Side-chain changes in a minibinder against a Klebsiella FimD/PapC domain

The starting design was a 78-residue minibinder whose three helices lay against the strands and loops of a Klebsiella FimD/PapC C-terminal domain-containing protein. All structures and binding effects described here were computed rather than measured, and may be mistaken.

Target sequence: MKISYQARQGYPLLITVTGAAHPLPFGTEVHDASGRTVGYVGQGGQIYARVEQVRGVLTVRAGEQSCRLAYVLSNGQAETLEQLSLRCE

Starting binder sequence: SNRSRRFTRRQARNFYELFRDSLEEIFEQIIRNIEQNGGRLSRRDKEDLENFFEIMIEEFGDQFERYLRRIRRFRVDD

Modelled complex:
Amino acid sequence: MKISYQARQGYPLLITVTGAAHPLPFGTEVHDASGRTVGYVGQGGQIYARVEQVRGVLTVRAGEQSCRLAYVLSNGQAETLEQLSLRCE
Amino acid sequence: SNRSRRFTRRQARNFYELFRDSLEEIFEQIIRNIEQNGGRLSRRDKEDLENFFEIMIEEFGDQFERYLRRIRRFRVDD
Repeated sequence: MKISYQARQGYPLLITVTGAAHPLPFGTEVHDASGRTVGYVGQGGQIYARVEQVRGVLTVRAGEQSCRLAYVLSNGQAETLEQLSLRCE
Repeated sequence: SNRSRRFTRRQARNFYELFRDSLEEIFEQIIRNIEQNGGRLSRRDKEDLENFFEIMIEEFGDQFERYLRRIRRFRVDD
């Protein structure tokens, strides 16, 4: 039996966030639309995430600030890091 | 100082499991982005990255030590 890389299908993302009223704190969890943790806030206001869909919405809640990030992947290739710049809505 | 949001060992394990096959690619891209910005970081960003990689080394071993060494060499923005 051959184990397929398709069993680990996902899209790793490095997201630069713009438009946040306050810097997103390092280590804050990033959730998908189902409430699942799919990433974390890193240094410099970036987010590291791994999503299973080529489009969707991510949410970051930090104190009184809530940040909605709508994304659409341009490459959409599984297991290939995609860098995005997304506006905090 | 605002230190309430440090990575924990549990968060490091979750991060590792989330990104396992992509960890090196993400880390290399983080380093490249800093290099493309002149090899400079704010003091806070540098400390956050150093702490992150220190925890990754503690949890998963010396394989991540090269990233910590590379982060330490970057200059702090004044």

The binder's first helix placed F15, L18 and F19 over target V38, Y40 and Y48 through R50. Its second helix ran past target P12, L14, L81 and Q83, and its third met target F26, Q43 and G44. Each trial was compared with the reference, the best design up to that point.

For F19Q, in the first helix, the predicted binding verdict was unfavorable. The phenylalanine had rested against target Y48, A49 and R50, whereas glutamine made only a hydrogen bond to the A49 backbone. That polar link apparently could not replace a broad nonpolar ring.

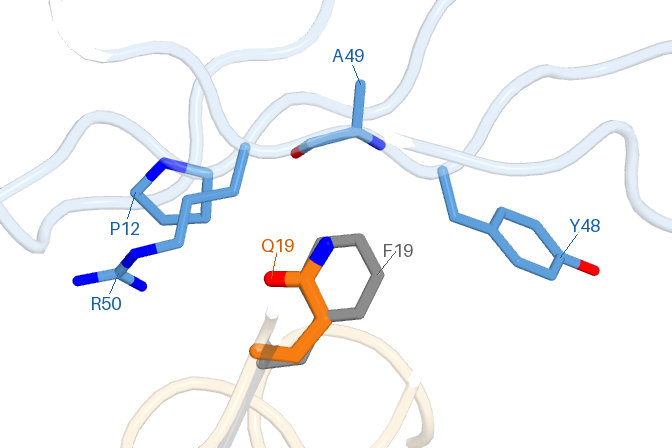
F19Q beside target P12, Y48, A49 and R50, with the old side chain gray, the new one orange and target residues blue. These views use one predicted model apiece and draw its polar contacts as dashes; the text counts only contacts that most of the models share.

The computed call for Q11V, also in the first helix, was that binding went down. Glutamine had hydrogen-bonded to the backbone of target G27 and touched Y40. Valine reached target F26 and G27, but its side chain cannot form a hydrogen bond, which may explain the loss.

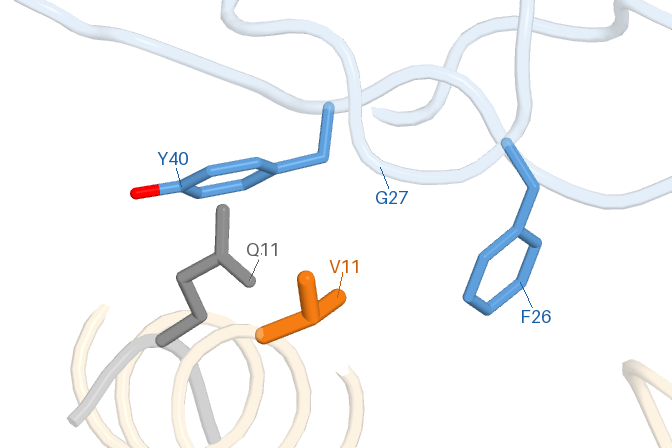
Q11V with target F26, G27 and Y40.

The I30M variant was predicted to bind far more strongly than the reference, and replaced it. On the second helix, isoleucine had touched target L14 and Y48; methionine kept only Y48, which binder I26 now also reached. The flexible, unbranched side chain may have let the helix settle better against this tyrosine.

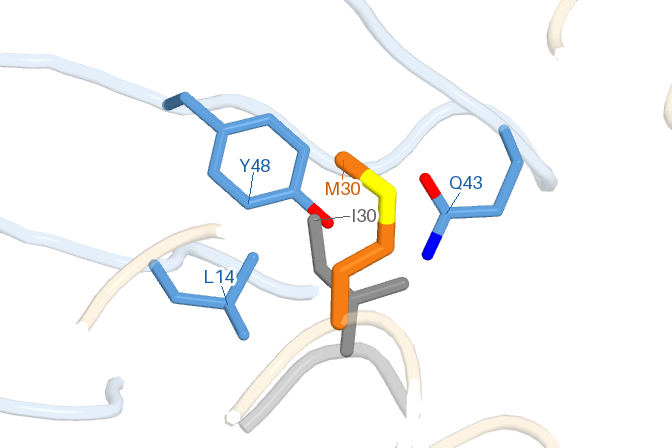
I30M with target L14, Q43 and Y48.

The binder bearing Q29E was expected to engage the target less tightly than the reference. Glutamate preserved the second helix's contacts with target L81 and Q83 and added a hydrogen bond to Q83, but binder F15 lost target Y48. Placing a charge against a leucine may have cost more than the bond returned.

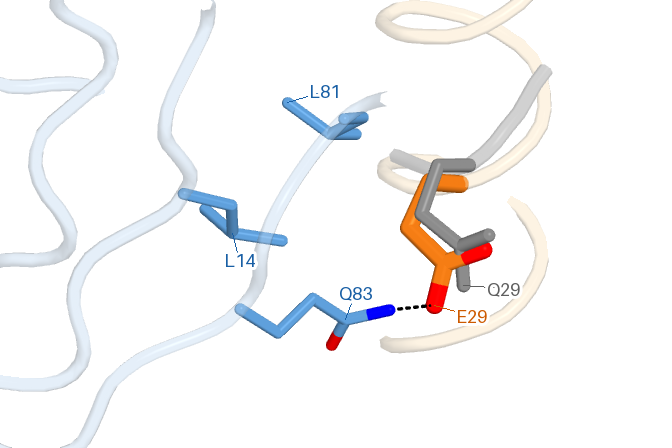
Q29E with target L14, L81 and Q83.

On S22H, early in the second helix, the modelled verdict was unfavorable. Histidine retained serine's contact with target P12 and extended to E79 and T80. However, binder E25 lost its hydrogen bond to the target L81 backbone, binder Q29 left L81, and binder F19 left target R50. The larger ring probably displaced its neighbors.

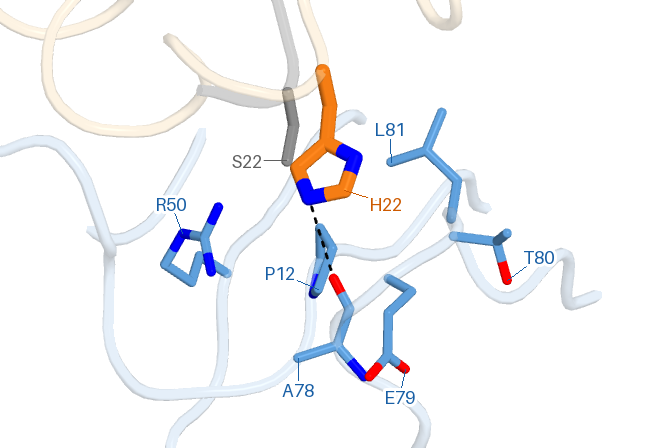
S22H with target P12, R50, A78, E79, T80 and L81.

With F19V, predicted binding fell sharply. The binder could no longer be placed reliably on the target, so no new contacts could be assigned. Together with the glutamine result, this suggested that the surface at target Y48, A49 and R50 needed a large ring, and that nonpolar character alone was insufficient.

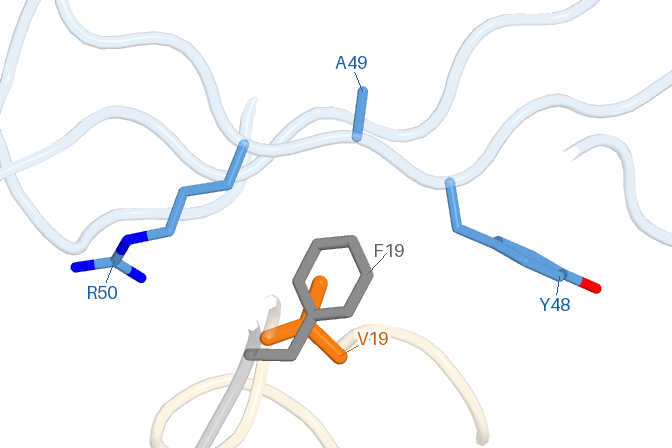
F19V with target Y48, A49 and R50.

The F52Y variant, altered in the third helix, was computed to bind far more weakly than the reference. Both rings touched target F26, so the contacts did not explain the result. The added hydroxyl may have been poorly accommodated.

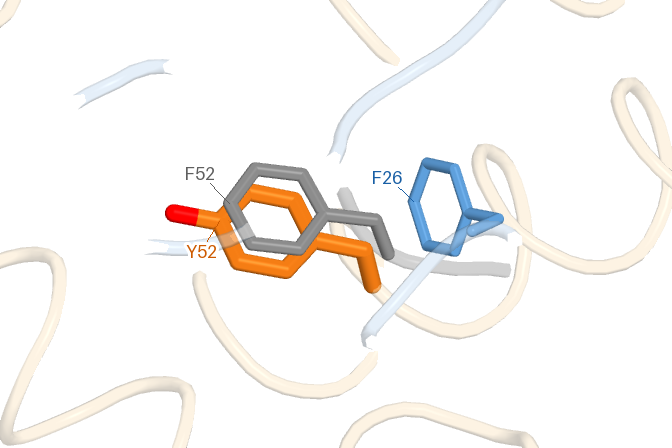
F52Y with target F26.

Carrying M30L, the binder was predicted to hold the target much less tightly. Leucine kept methionine's contact with target Y48 and added Q43, and hydrogen bonds appeared elsewhere, but binder Q11 and F15 lost target Y40 and Y48, respectively. Both branched residues tried here fared much worse than methionine, pointing to shape as the deciding property.

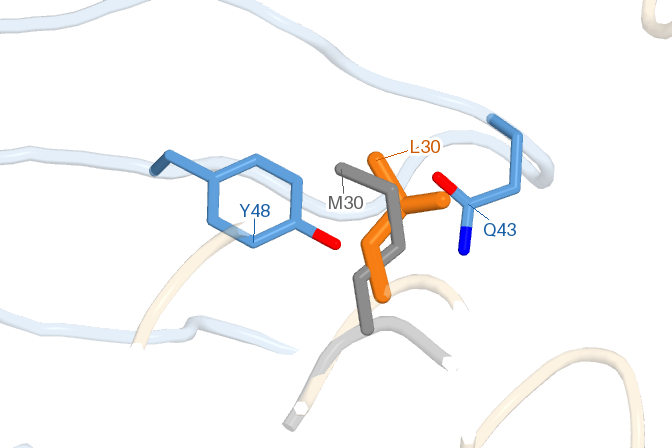
M30L with target Q43 and Y48.

The computed verdict on D48N, in the third helix, was favorable, and this design became the reference. Asparagine lay against target F26 as aspartate had, while binder L41 gained a contact with target Q43. A neutral amide is easier to shield from water than a carboxylate, which plausibly suited the aromatic neighbor.

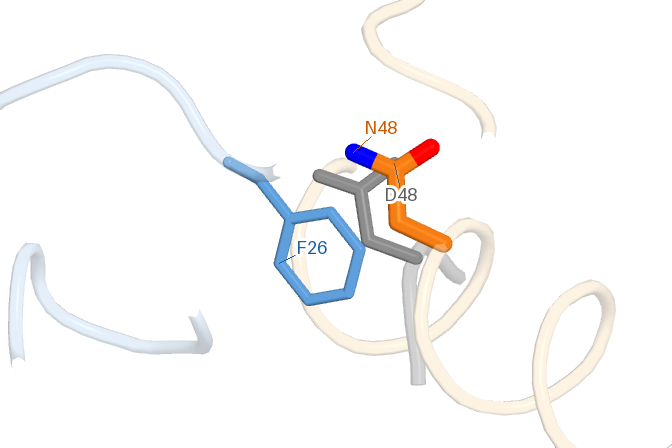
D48N with target F26.

For the adjacent change L49Y, the prediction was a steep drop in binding. Leucine had spanned target F26 and Q43, but tyrosine touched only Q43. Despite new hydrogen bonds elsewhere, binder L41 left target Q43 and binder D45 lost its bond to the target G44 backbone, suggesting that the ring disturbed the third helix's seating.

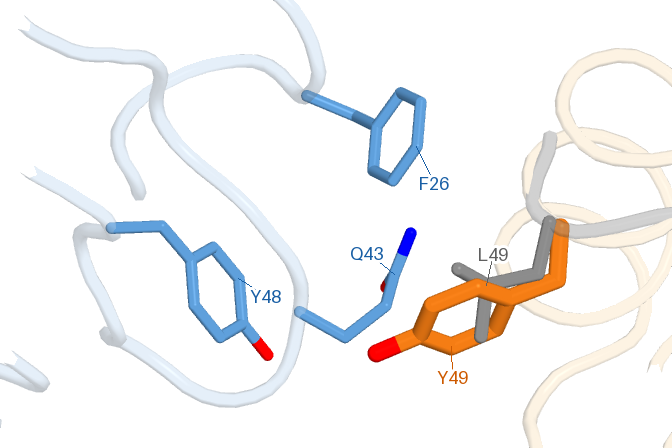
L49Y with target F26, Q43 and Y48.

When Q11V was tried on the current reference, the variant was predicted to bind about as strongly, and was not retained. Both side chains touched target Y40. In this reference the glutamine lacked its earlier hydrogen bond to target G27, so valine may have had less to remove.

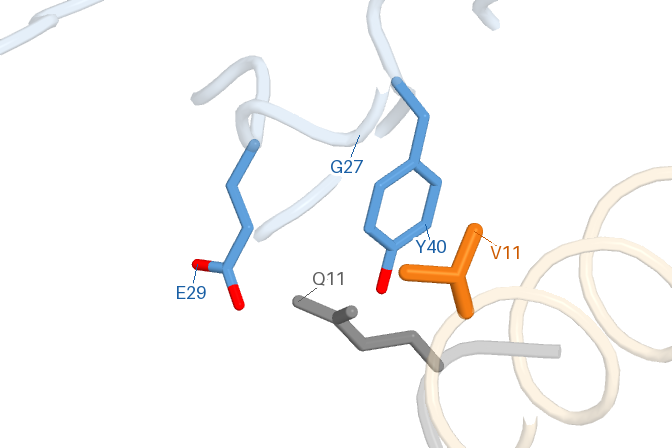
Q11V with target G27, E29 and Y40.

The binder with F15L was modelled as engaging the target far less tightly. Leucine still reached target Y40 and Y48 from the first helix. Hydrogen bonds were rearranged, with new ones appearing but those to the backbones of target L81 and G44 disappearing. The smaller side chain probably filled the space by the two tyrosines less well.

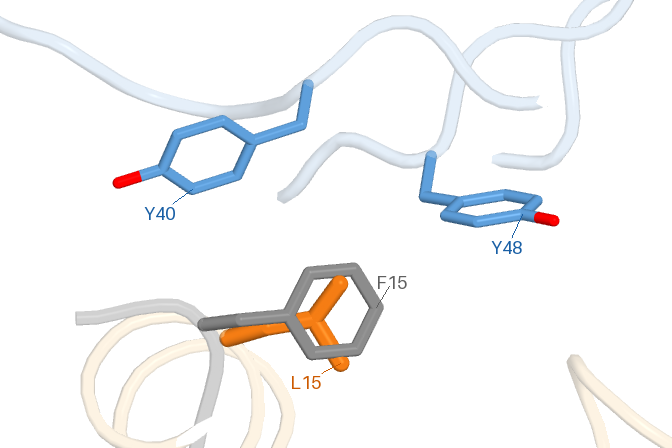
F15L with target Y40 and Y48.

L49F drew a strongly unfavorable binding prediction. Phenylalanine kept both of leucine's partners, target F26 and Q43, yet binder F7 left target F26, and binder E25 and I26 lost their links to target L81. As with tyrosine, extra bulk seemed to shift other parts of the interface.

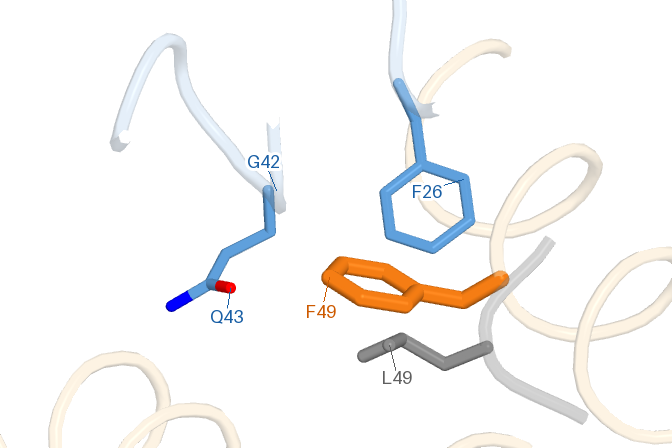
L49F with target F26, G42 and Q43.

The call for L18V+L49V was a large fall in predicted binding. Binder position 18, in the first helix, kept target V38 but lost R50, while position 49 kept target F26 but lost Q43. Each shorter side chain thus gave up a partner, although their separate costs could not be determined.

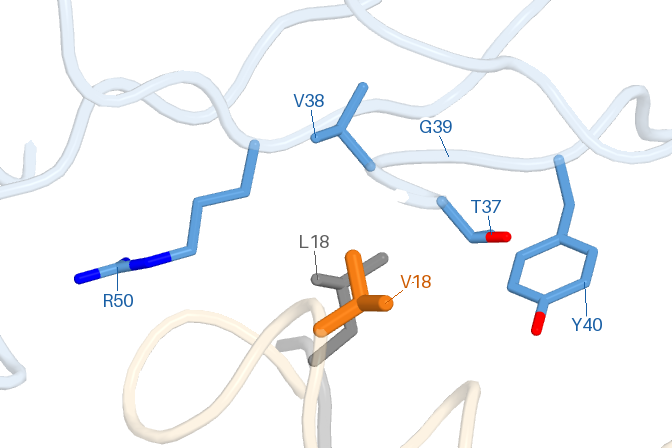
L18V with target T37, V38, G39, Y40 and R50.

The F7K variant was expected to bind about as strongly as the reference, which stayed in place. From the loop before the first helix, phenylalanine had touched target F26, G27 and Y40; lysine found no lasting partner. The ring therefore seemed dispensable, though a new hydrogen bond from binder N14 to target Y40 may have compensated.

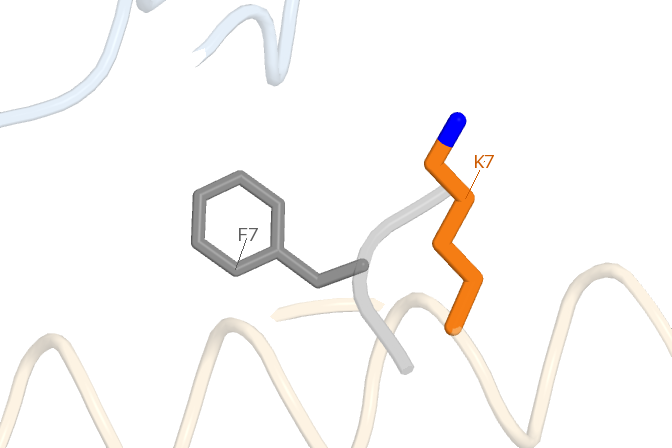
F7K, with the old binder laid onto the new pose and no target residue close enough to be drawn.

Bearing F7L+N14H, the binder was predicted to engage the target more tightly, and became the reference. Leucine retained target G27 and Y40 but not F26. In the first helix, asparagine had only grazed target Y40, whereas histidine lay against T37 and Y40 and hydrogen-bonded to the latter. Binder Q11 also gained a bond to target E29. A polar ring is a plausible partner for tyrosine, but neither change was tested alone.

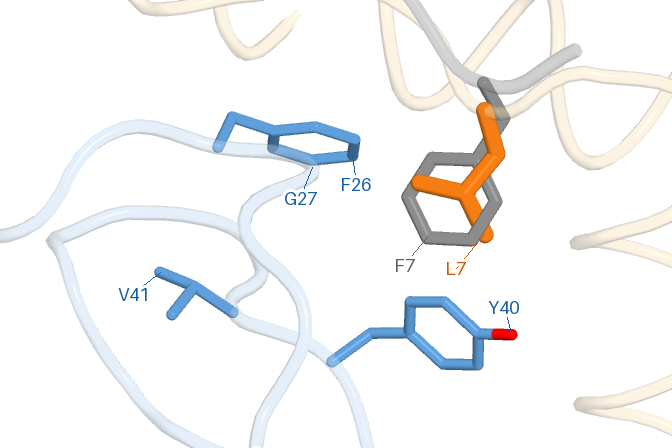
F7L with target F26, G27, Y40 and V41.

For R5K, in the opening loop, the modelled verdict was neutral and the reference was unchanged. Both residues formed a backbone-to-backbone hydrogen bond with target F26. Because that link does not use the side chain, an exchange of basic residues presumably mattered little.

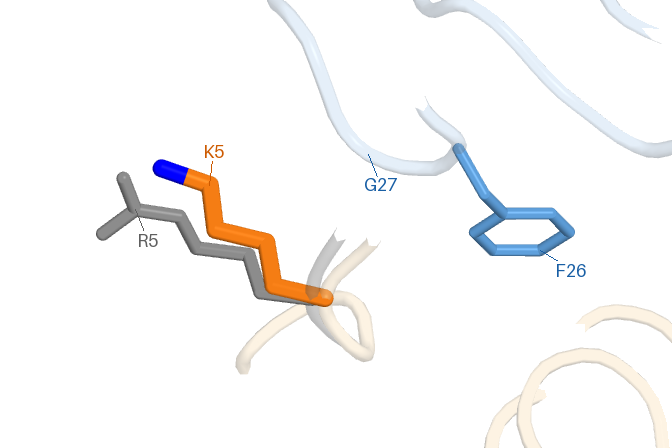
R5K with target F26 and G27.

Computed binding dropped steeply with L49A. Alanine kept target Q43 but lost F26, while binder R5 lost its backbone bond to F26 and binder I34 left Q43. With smaller and larger replacements both faring poorly, leucine appeared closely matched to this space.

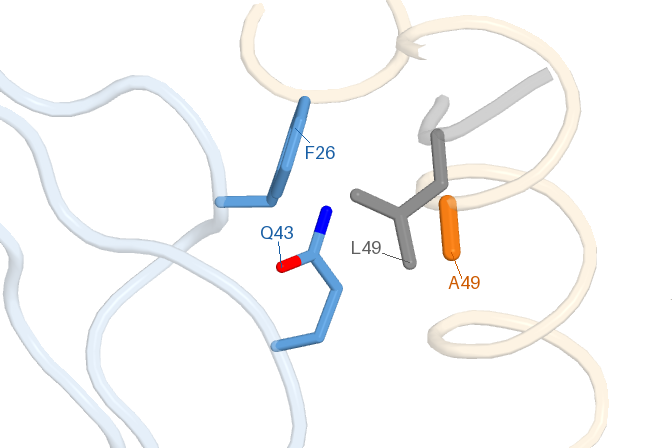
L49A with target F26 and Q43.

The I26V variant was predicted to match the reference in binding, and was not adopted. This second-helix position kept target Y48 but lost L81, while binder E25 regained its hydrogen bond to the L81 backbone. The two effects may have offset each other.

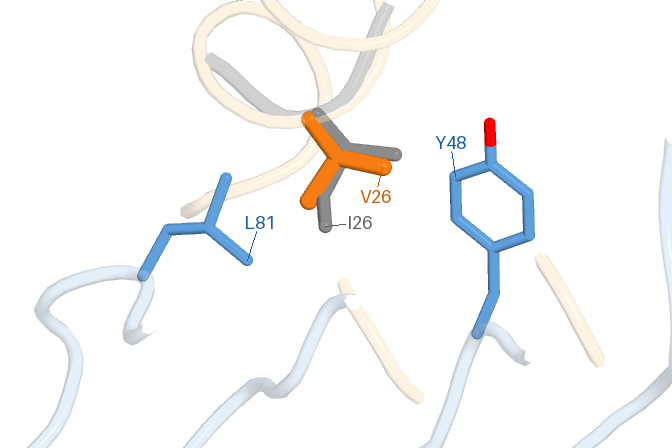
I26V with target Y48 and L81.

The best design overall carried F7L+N14H+I30M+D48N. It was predicted to bind far better than the starting design, with a confidently modelled interface.

Final binder sequence: SNRSRRLTRRQARHFYELFRDSLEEIFEQMIRNIEQNGGRLSRRDKENLENFFEIMIEEFGDQFERYLRRIRRFRVDD

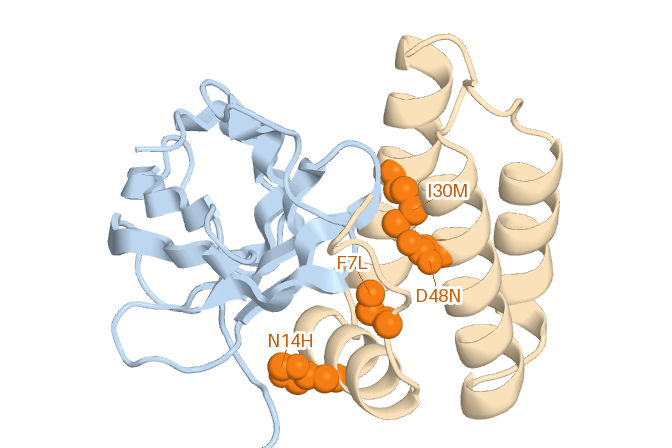
The whole final complex, with the target pale blue, the binder pale orange and side chains that differ from the start as orange spheres.

The predictions favored a nonpolar center around target Y48, with phenylalanine at binder positions 15 and 19, unbranched methionine at 30, and isoleucine or valine at 26. Near target F26 and Q43, they favored leucine at binder position 49, neutral asparagine at 48, and phenylalanine over tyrosine at 52. Along the second helix, small serine at 22 and uncharged glutamine at 29 were preferred. Near target Y40, leucine at binder position 7 and histidine at 14 were favored as a pair, while positions 5 and 7 tolerated lysine and the value of glutamine at 11 depended on context.

The predictions argued against shrinking the central rings, resizing binder L49, shortening it together with L18, crowding position 22, or placing acidic side chains against target F26 and L81. Added hydrogen bonds often accompanied weaker predicted binding, so this target appeared to reward a close nonpolar fit above additional polar links.